# Reading a Polar Groove: An Antibody Fv Against the Pilus Assembly Protein PilF

The target was PilF, a Tfp pilus assembly protein from *Mucilaginibacter lappiensis*; the chain studied may be one domain of it.

Target sequence: MFNNDSTTNIQNIKNDVESGQYDYNKGTQQMNSRNFPEAEKHFLEALKYKDHLSKETYVNTLVNLGICCVNQEKPDQAKEYWQQAADLGDKDAANNLKVLNERLKHK

The binder was an antibody Fv, with its heavy chain written H: and its light chain L:. Residues are numbered sequentially along each chain.

Starting design: VH: EVQLVESGGGLVQPGKSLKLSCEASGFINRNDIMHWVRQAPGRGLESVAYIYVDGSQIKYADAVKGRFTVSRDNAKNLLFLQMNILKSEDTAMYYCARESLLVFYWGQGTMVTVSS VL: DIQMTQSPSSLPASLGDRVTINCQASQDVYKYLNWYQQKPGKAPKLLIYYASNLADGVPSRFSGSGSGRDSSFTISSLESEDIGSYYCQQFKSSLWTFGPGTKLEIK

Here is the predicted structure of the unmutated complex.
Amino acid sequence: MFNNDSTTNIQNIKNDVESGQYDYNKGTQQMNSRNFPEAEKHFLEALKYKDHLSKETYVNTLVNLGICCVNQEKPDQAKEYWQQAADLGDKDAANNLKVLNERLKHK
Amino acid sequence: EVQLVESGGGLVQPGKSLKLSCEASGFINRNDIMHWVRQAPGRGLESVAYIYVDGSQIKYADAVKGRFTVSRDNAKNLLFLQMNILKSEDTAMYYCARESLLVFYWGQGTMVTVSS
Amino acid sequence: DIQMTQSPSSLPASLGDRVTINCQASQDVYKYLNWYQQKPGKAPKLLIYYASNLADGVPSRFSGSGSGRDSSFTISSLESEDIGSYYCQQFKSSLWTFGPGTKLEIK
Repeated sequence: MFNNDSTTNIQNIKNDVESGQYDYNKGTQQMNSRNFPEAEKHFLEALKYKDHLSKETYVNTLVNLGICCVNQEKPDQAKEYWQQAADLGDKDAANNLKVLNERLKHK
Repeated sequence: EVQLVESGGGLVQPGKSLKLSCEASGFINRNDIMHWVRQAPGRGLESVAYIYVDGSQIKYADAVKGRFTVSRDNAKNLLFLQMNILKSEDTAMYYCARESLLVFYWGQGTMVTVSS
Repeated sequence: DIQMTQSPSSLPASLGDRVTINCQASQDVYKYLNWYQQKPGKAPKLLIYYASNLADGVPSRFSGSGSGRDSSFTISSLESEDIGSYYCQQFKSSLWTFGPGTKLEIK
């Protein structure tokens, strides 16, 4: 009698990776260590699964990508991510855009 | 403009407790970090504790571990520092500080004097 | 812990002088370094953030440079209102550490 329950365990691991949650969590760990280039890589990987992320996690990914970009001196990319998050109703991203736009006026 | 206003300082006897508050005006981002920093009279600046606004991380300086507790009321944008078992070496100006988008905001401080 | 040192500890200077203060970290902090001015009885005032960026409302005579372990802060032409203490601060770790300070005095 053969047992094939291993398919369920593989599917659980695959669901975590295919949902993007694994990479989102890795990205936040890297941000907490101020490793912004590595955090950005993980958040970009999580975005490949945007249709599978919760709205909250997807919006948080966009906000965090903008933070990574600012910390790597990439303000135009940060604005693009924060604009997307703000269009989805995120108030932190809307405020970040306001602050960043004021700073760019004083170049 | 973002402003930080500390309160709750005063004269207190050794071994007693004191709770400091910091009220933040303006918008606080969930990715911000709130800090307590102190400066003894005539001395340099020393970190006491920090808390991430999203609740993901809290840390204390070794000198205050087990005696001080940092907390937040997110709905009211309040930051607290509960100081227990106060010692004379805790005498300092206590500053609330906010780290946001590579910018650092400071309050004007509240003075804590621990003396018999 | 990331230890911070500053030199010089005391700096007498004349009006109009170019003033340079140096800061060294015990570990690589990349650009996660700030410079503050502190007047007696006042909170620290941010002058330079992220090693080289001028904070809002800060005169252009102030500048910062450096990356890694070594950073410097410069006042291009000293003015009387620049008297005070100057501190570097690392934020590579979220538990900040500060240099011991440099007392700038008009001689």

No measured affinities support what follows: the structures and the verdicts on binding are all computed predictions.

In the starting model, the heavy chain's first loop lay along an acidic and amide-rich stretch of the target. There H:R30 formed salt bridges with target D90 and D92, H:N29 hydrogen-bonded to N96, and H:N31 to N64. The third heavy loop placed H:L101 against W82, N96 and V99, while H:E99 paired with R34. The light chain gathered around R34 and F36, with L:K31 and L:Y50 reaching toward E73. Each variant below was judged against the parent, the best design up to that point.

## The acidic contact at H:99 and the edge of CDR-H1

Consider E to D at position 99 of the heavy chain. Relative to the parent, the predicted affinity for the target was lowered. H:E99 had formed a salt bridge with target R34, but the model could not place the aspartate reliably. Aspartate keeps the negative charge on a shorter side chain, so reduced reach may have been the problem. The parent was retained.

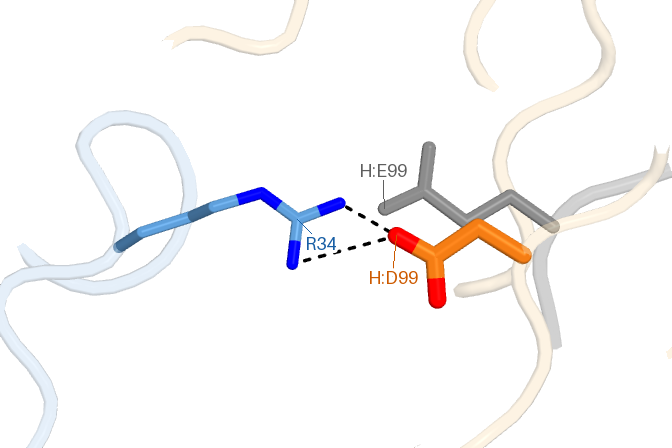
Heavy-chain E99D beside target R34, with the old side chain in gray, the new one in orange and the target in blue. Only one of the repeated predictions is pictured each time, with dashes for its possible hydrogen bonds; the discussion ignores those that don't recur across predictions.

F to H at position 27 of the heavy chain was predicted to be strongly beneficial for binding the target, relative to the parent. H:F27 had rested on target K91, D92 and N95, all charged or polar. Histidine kept the contacts with K91 and N95 and added a hydrogen bond to D92. A polar ring probably suited these neighbors better than a purely hydrophobic one. This variant became the parent.

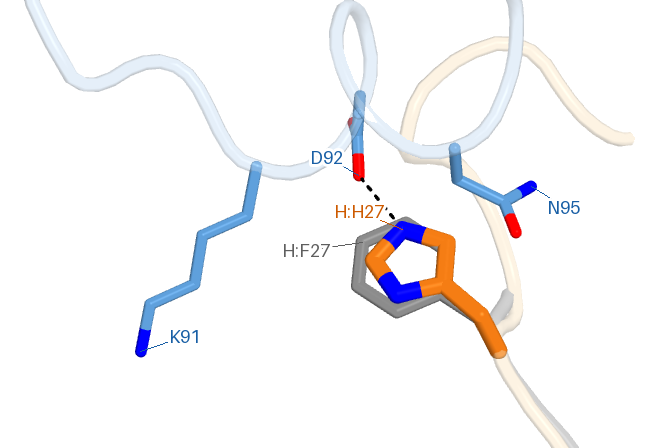
Heavy-chain F27H with target K91, D92 and N95.

## The CDR-H3 tip and the light-chain face of R34

L to R at position 102 of the heavy chain gave a binder predicted to be on par with the parent. H:L102 had packed on target V70. Arginine still did so, and it also touched N71, hydrogen-bonded to the backbone of V70 and formed a salt bridge with E73. However, L:K31 lost its own salt bridge with E73. One ionic contact appeared to replace another, which may be why there was no net gain. The parent stayed in place.

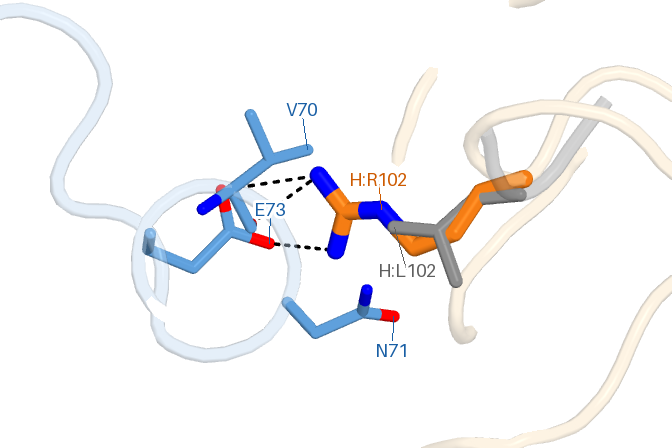
Heavy-chain L102R with target V70, N71 and E73.

Consider F to Y at position 91 of the light chain. Relative to the parent, the predicted affinity was neither raised nor lowered. The residue's backbone hydrogen bond to target R34 was present before and after, and the tyrosine ring added some packing on R34. Since the main contact came from the backbone, the side chain may have had limited influence. The parent was unchanged.

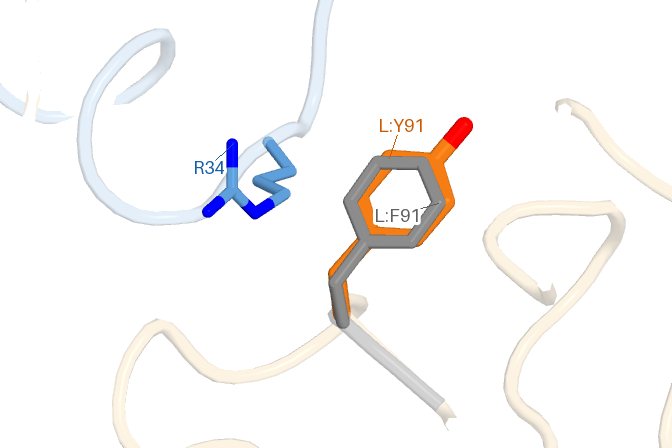
Light-chain F91Y beside target R34.

Y to L at position 32 of the light chain was predicted to be severely detrimental to binding the target, relative to the parent. L:Y32 had packed on target F36, close to R34. The leucine had no dependable position in the model. It lacks tyrosine's hydroxyl, and a wholly hydrophobic side chain may be a poor match for a site beside a charged arginine. The substitution was not kept.

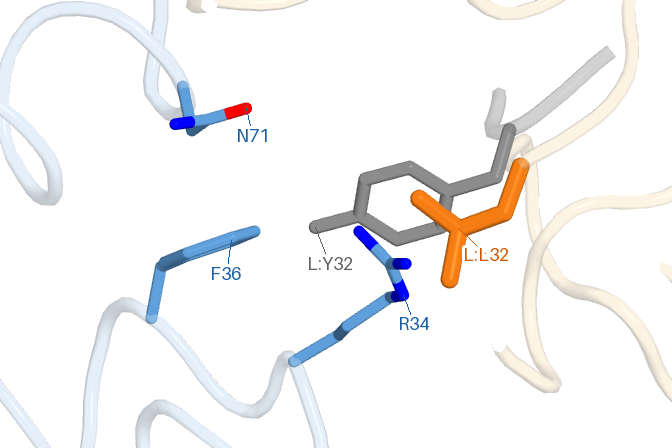
Light-chain Y32L with target R34, F36 and N71.

## Heavy-chain position 101 and its neighbors

L to E at position 101 of the heavy chain, together with Y to T at position 32 of the light chain, gave a predicted poorer binder than the parent. H:L101 had packed on target W82, N96 and V99, with a backbone hydrogen bond to R103. Glutamate turned to I67 instead, and H:L102 took over the three vacated packing contacts. L:T32 packed on R34 rather than F36. Contacts from H:V103 to R103, L:Y50 to E73 and L:K92 to R34 disappeared. A charged group beside hydrophobic I67 is a plausible liability, but the pair was tested together and the blame cannot be divided. The parent carried on.

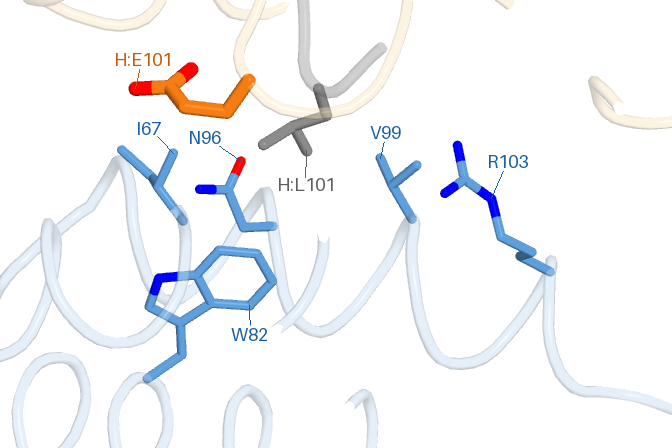
Heavy-chain L101E with target I67, W82, N96, V99 and R103.

Consider L to Q at position 101 of the heavy chain, made alone. Relative to the parent, the predicted affinity was essentially unchanged. Glutamine also left W82, N96 and V99 for I67, and H:V103 lost its packing on R103. In compensation, H:L102 gained a backbone hydrogen bond to R103, and L:Y49 both packed on and hydrogen-bonded to that residue. Being polar but uncharged, glutamine may have been easier to accommodate near I67 than a full charge. The parent remained.

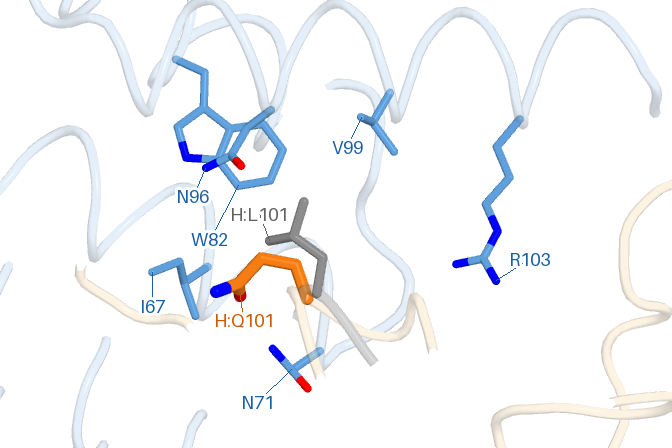
Heavy-chain L101Q with target I67, N71, W82, N96, V99 and R103.

## The floor of CDR-H1

I to W at position 33 and E to Q at position 99, both in the heavy chain, were together predicted to be severely detrimental to binding the target, relative to the parent. H:I33 had made only marginal contact with target R34, whereas H:E99 held it in a salt bridge. Neither replacement could be placed with confidence. Glutamine removes the charge that paired with R34, and tryptophan is much bulkier than isoleucine. Either change could have done the harm. The pair was dropped.

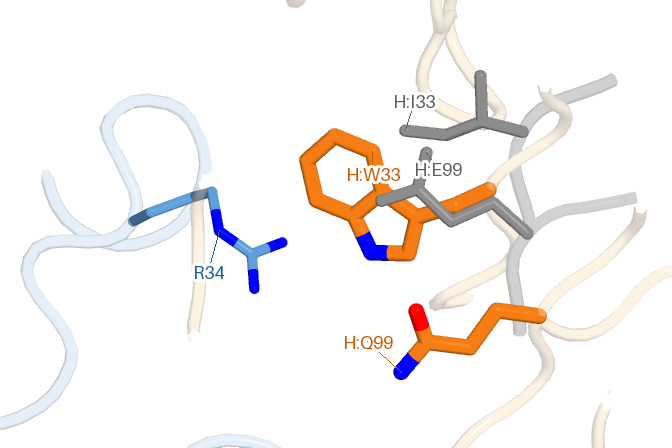
Heavy-chain I33W and E99Q beside target R34.

N to V at position 31 of the heavy chain gave a binder predicted to be far poorer than the parent. In this parent, H:N31 packed on target I67, and the model found no trustworthy position for valine. Packing alone does not explain the result, since valine is itself hydrophobic. Loss of the amide's polarity, with target N64 nearby, is a more likely cause. The asparagine was kept.

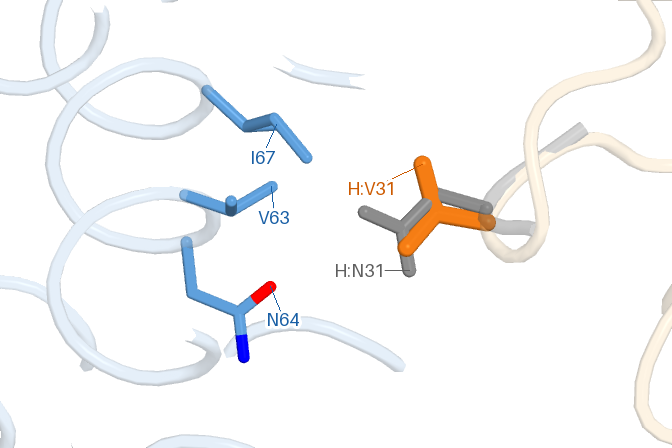
Heavy-chain N31V with target V63, N64 and I67.

## CDR-H3 against the target's last helix

Consider V to I at position 103 of the heavy chain. Relative to the parent, the predicted affinity neither rose nor fell. Both side chains packed on target R103, and isoleucine is only slightly larger than valine, so a similar result is unsurprising. The parent was unchanged.

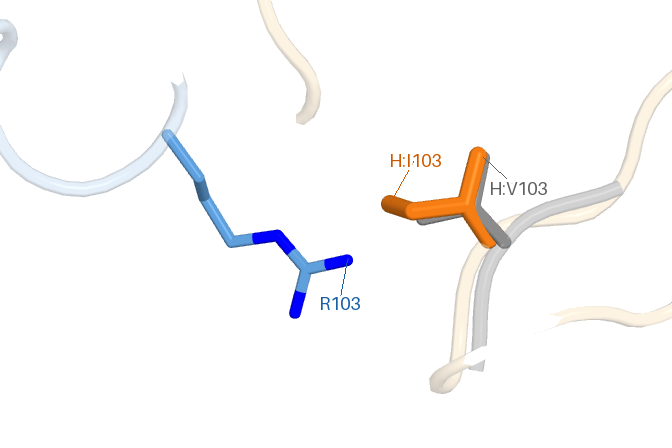
Heavy-chain V103I beside target R103.

L to W at position 101 of the heavy chain was predicted to be strongly beneficial for binding the target, relative to the parent. Leucine's contacts with target W82, N96 and V99 were all kept, while tryptophan added packing on V70 and L100 and a hydrogen bond to N96. The backbone hydrogen bond to R103 passed to H:L102, and L:Y49 also packed on R103. The larger aromatic surface probably filled this mostly hydrophobic site more completely. This variant became the parent.

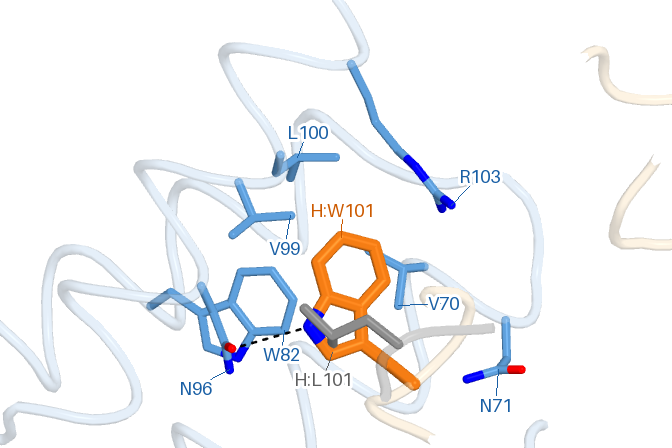
Heavy-chain L101W with target V70, N71, W82, N96, V99, L100 and R103.

## Around target R34

I to Q at position 33 of the heavy chain gave a predicted poorer binder than the parent. Glutamine hydrogen-bonded to target R34, which isoleucine had scarcely touched, but L:S94 lost its hydrogen bond to the same residue. That exchange brought no net gain in hydrogen bonds, though it does not fully explain the decline. Isoleucine was retained.

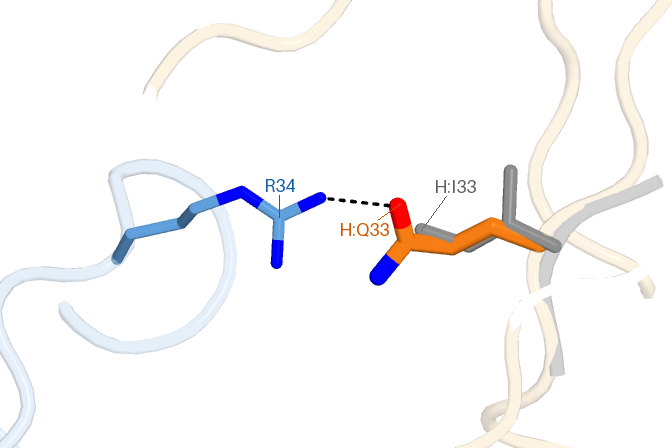
Heavy-chain I33Q beside target R34.

Consider F to K at position 91 of the light chain. Relative to the parent, the predicted affinity was neither raised nor lowered. Lysine brought a positive charge close to target R34, normally an unfavorable pairing. Yet the backbone hydrogen bond to R34 survived, and L:Y49 gained one to R103, which may have offset the cost. The parent stayed as it was.

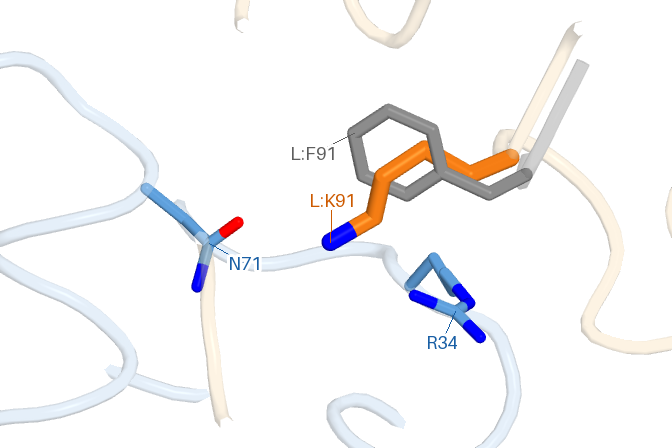
Light-chain F91K with target R34 and N71.

## CDR-L2 and the far end of CDR-H3

V to W at position 103 of the heavy chain, together with Y to R at position 50 of the light chain, was predicted to be beneficial for binding the target, relative to the parent. H:V103 had only grazed target V99 and R103; tryptophan packed on R103. L:Y50 had hydrogen-bonded to the backbone of N71 and packed on E73. Arginine hydrogen-bonded to the backbone of V70, packed on N71 and formed a salt bridge with E73.

H:Y52 also gained packing and a hydrogen bond at N32, while H:W101 reached M31 but left V70 and W82. The new charge pairing is an attractive explanation, but the two substitutions were never separated. Together they became the parent.

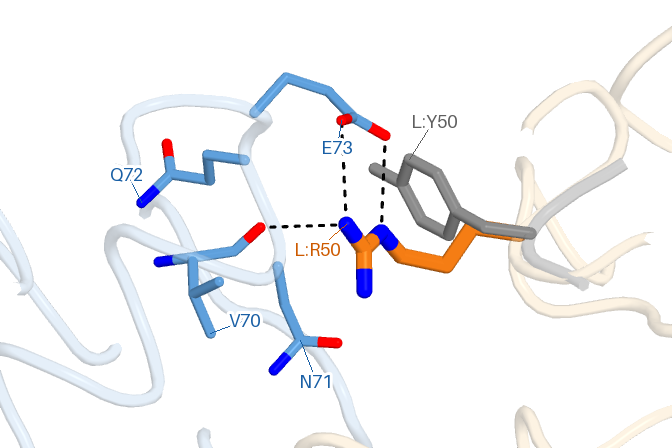
Light-chain Y50R with target V70, N71, Q72 and E73.

## Return to the R34 and N32 edge

E to D at position 99 of the heavy chain, now in the new parent, gave a binder predicted to be on par with it. Here aspartate did form the salt bridge with target R34, and H:N29 gained a hydrogen bond to N95. With the charge pairing preserved, the shorter side chain seemed to cost little. Glutamate stayed in the parent.

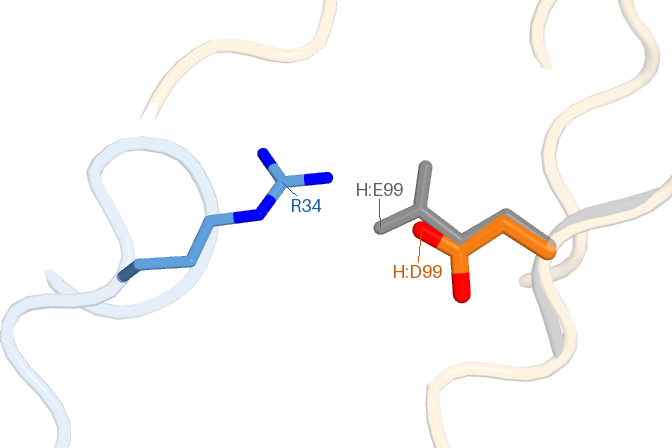
Heavy-chain E99D beside target R34, in the later parent.

Consider Y to T at position 32 of the light chain, this time alone. Relative to the parent, the predicted affinity was about the same. Tyrosine had packed on target R34 and F36; threonine kept only R34. Threonine retains a hydroxyl, which may help it tolerate this partly charged setting. The parent kept its tyrosine.

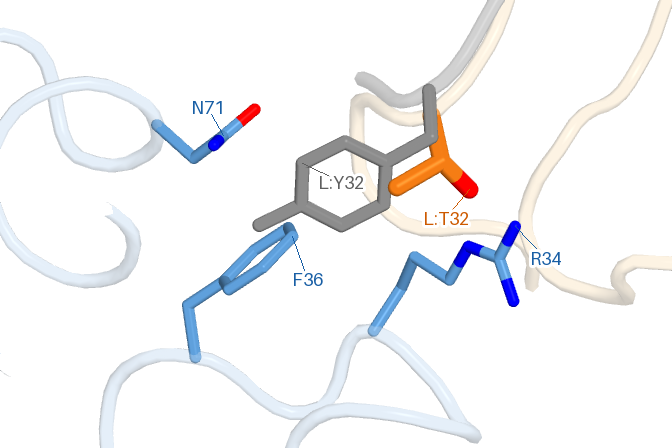
Light-chain Y32T with target R34, F36 and N71.

Y to P at position 52 of the heavy chain was predicted to be detrimental to binding the target, relative to the parent. H:Y52 had packed on and hydrogen-bonded to target N32, whereas proline made no lasting contact. H:W101 regained V70 and W82 but lost M31 and R34, and H:H27 lost its packing on D92. Proline's side chain cannot form hydrogen bonds, which probably contributed. Tyrosine was kept.

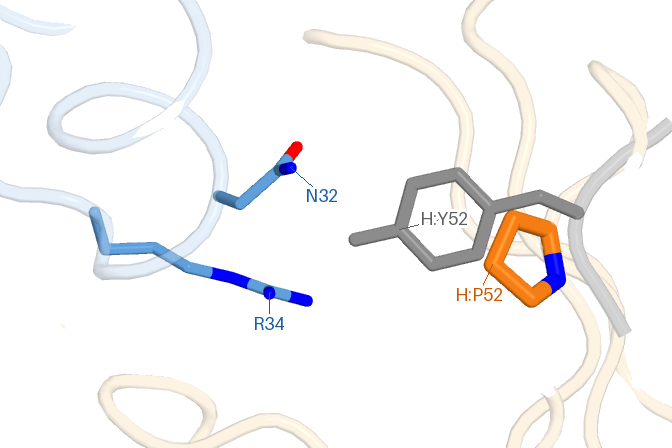
Heavy-chain Y52P with target N32 and R34.

The best design overall therefore carried H:F27H, H:L101W, H:V103W and L:Y50R, and was predicted to bind far better than the starting design.

Best design: VH: EVQLVESGGGLVQPGKSLKLSCEASGHINRNDIMHWVRQAPGRGLESVAYIYVDGSQIKYADAVKGRFTVSRDNAKNLLFLQMNILKSEDTAMYYCARESWLWFYWGQGTMVTVSS VL: DIQMTQSPSSLPASLGDRVTINCQASQDVYKYLNWYQQKPGKAPKLLIYRASNLADGVPSRFSGSGSGRDSSFTISSLESEDIGSYYCQQFKSSLWTFGPGTKLEIK

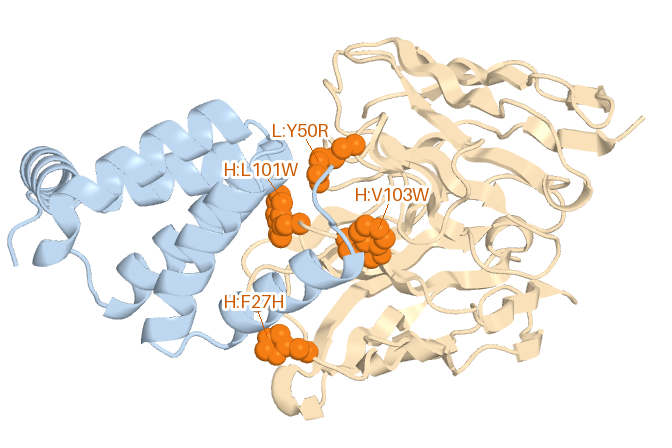
The whole complex, with the target in pale blue, the binder in pale orange and the side chains that differ from the start as orange spheres.

## What this target wants from a binder

The predictions favor a polar CDR-H1 along the target's D90 to N96 stretch: histidine at H:27, where phenylalanine did less well, and asparagine at H:31, where valine did badly. H:R30, never varied, supplied salt bridges to D90 and D92.

At H:101 they favor a large aromatic side chain. Glutamine merely matched leucine, and glutamate fared worse, though only alongside a second change. In the best model, H:W101 packed on M31, R34, F36 and I67, while H:L102 covered V70, W82, N96 and V99.

Target R34 calls for a negative charge at H:99. Glutamate was the safer choice, since aspartate's result depended on the parent. Isoleucine at H:33 is best left alone: glutamine was unfavorable there, and tryptophan failed in a pair. Tyrosine at H:52 is preferred to proline.

On the light chain, leucine at L:32 is to be avoided, although threonine was tolerated in the later parent. L:91 accepted phenylalanine, tyrosine or lysine, consistent with its backbone contact. Arginine at L:50 suits acidic E73, and tryptophan at H:103 packs on R103, but their benefit was seen only in combination.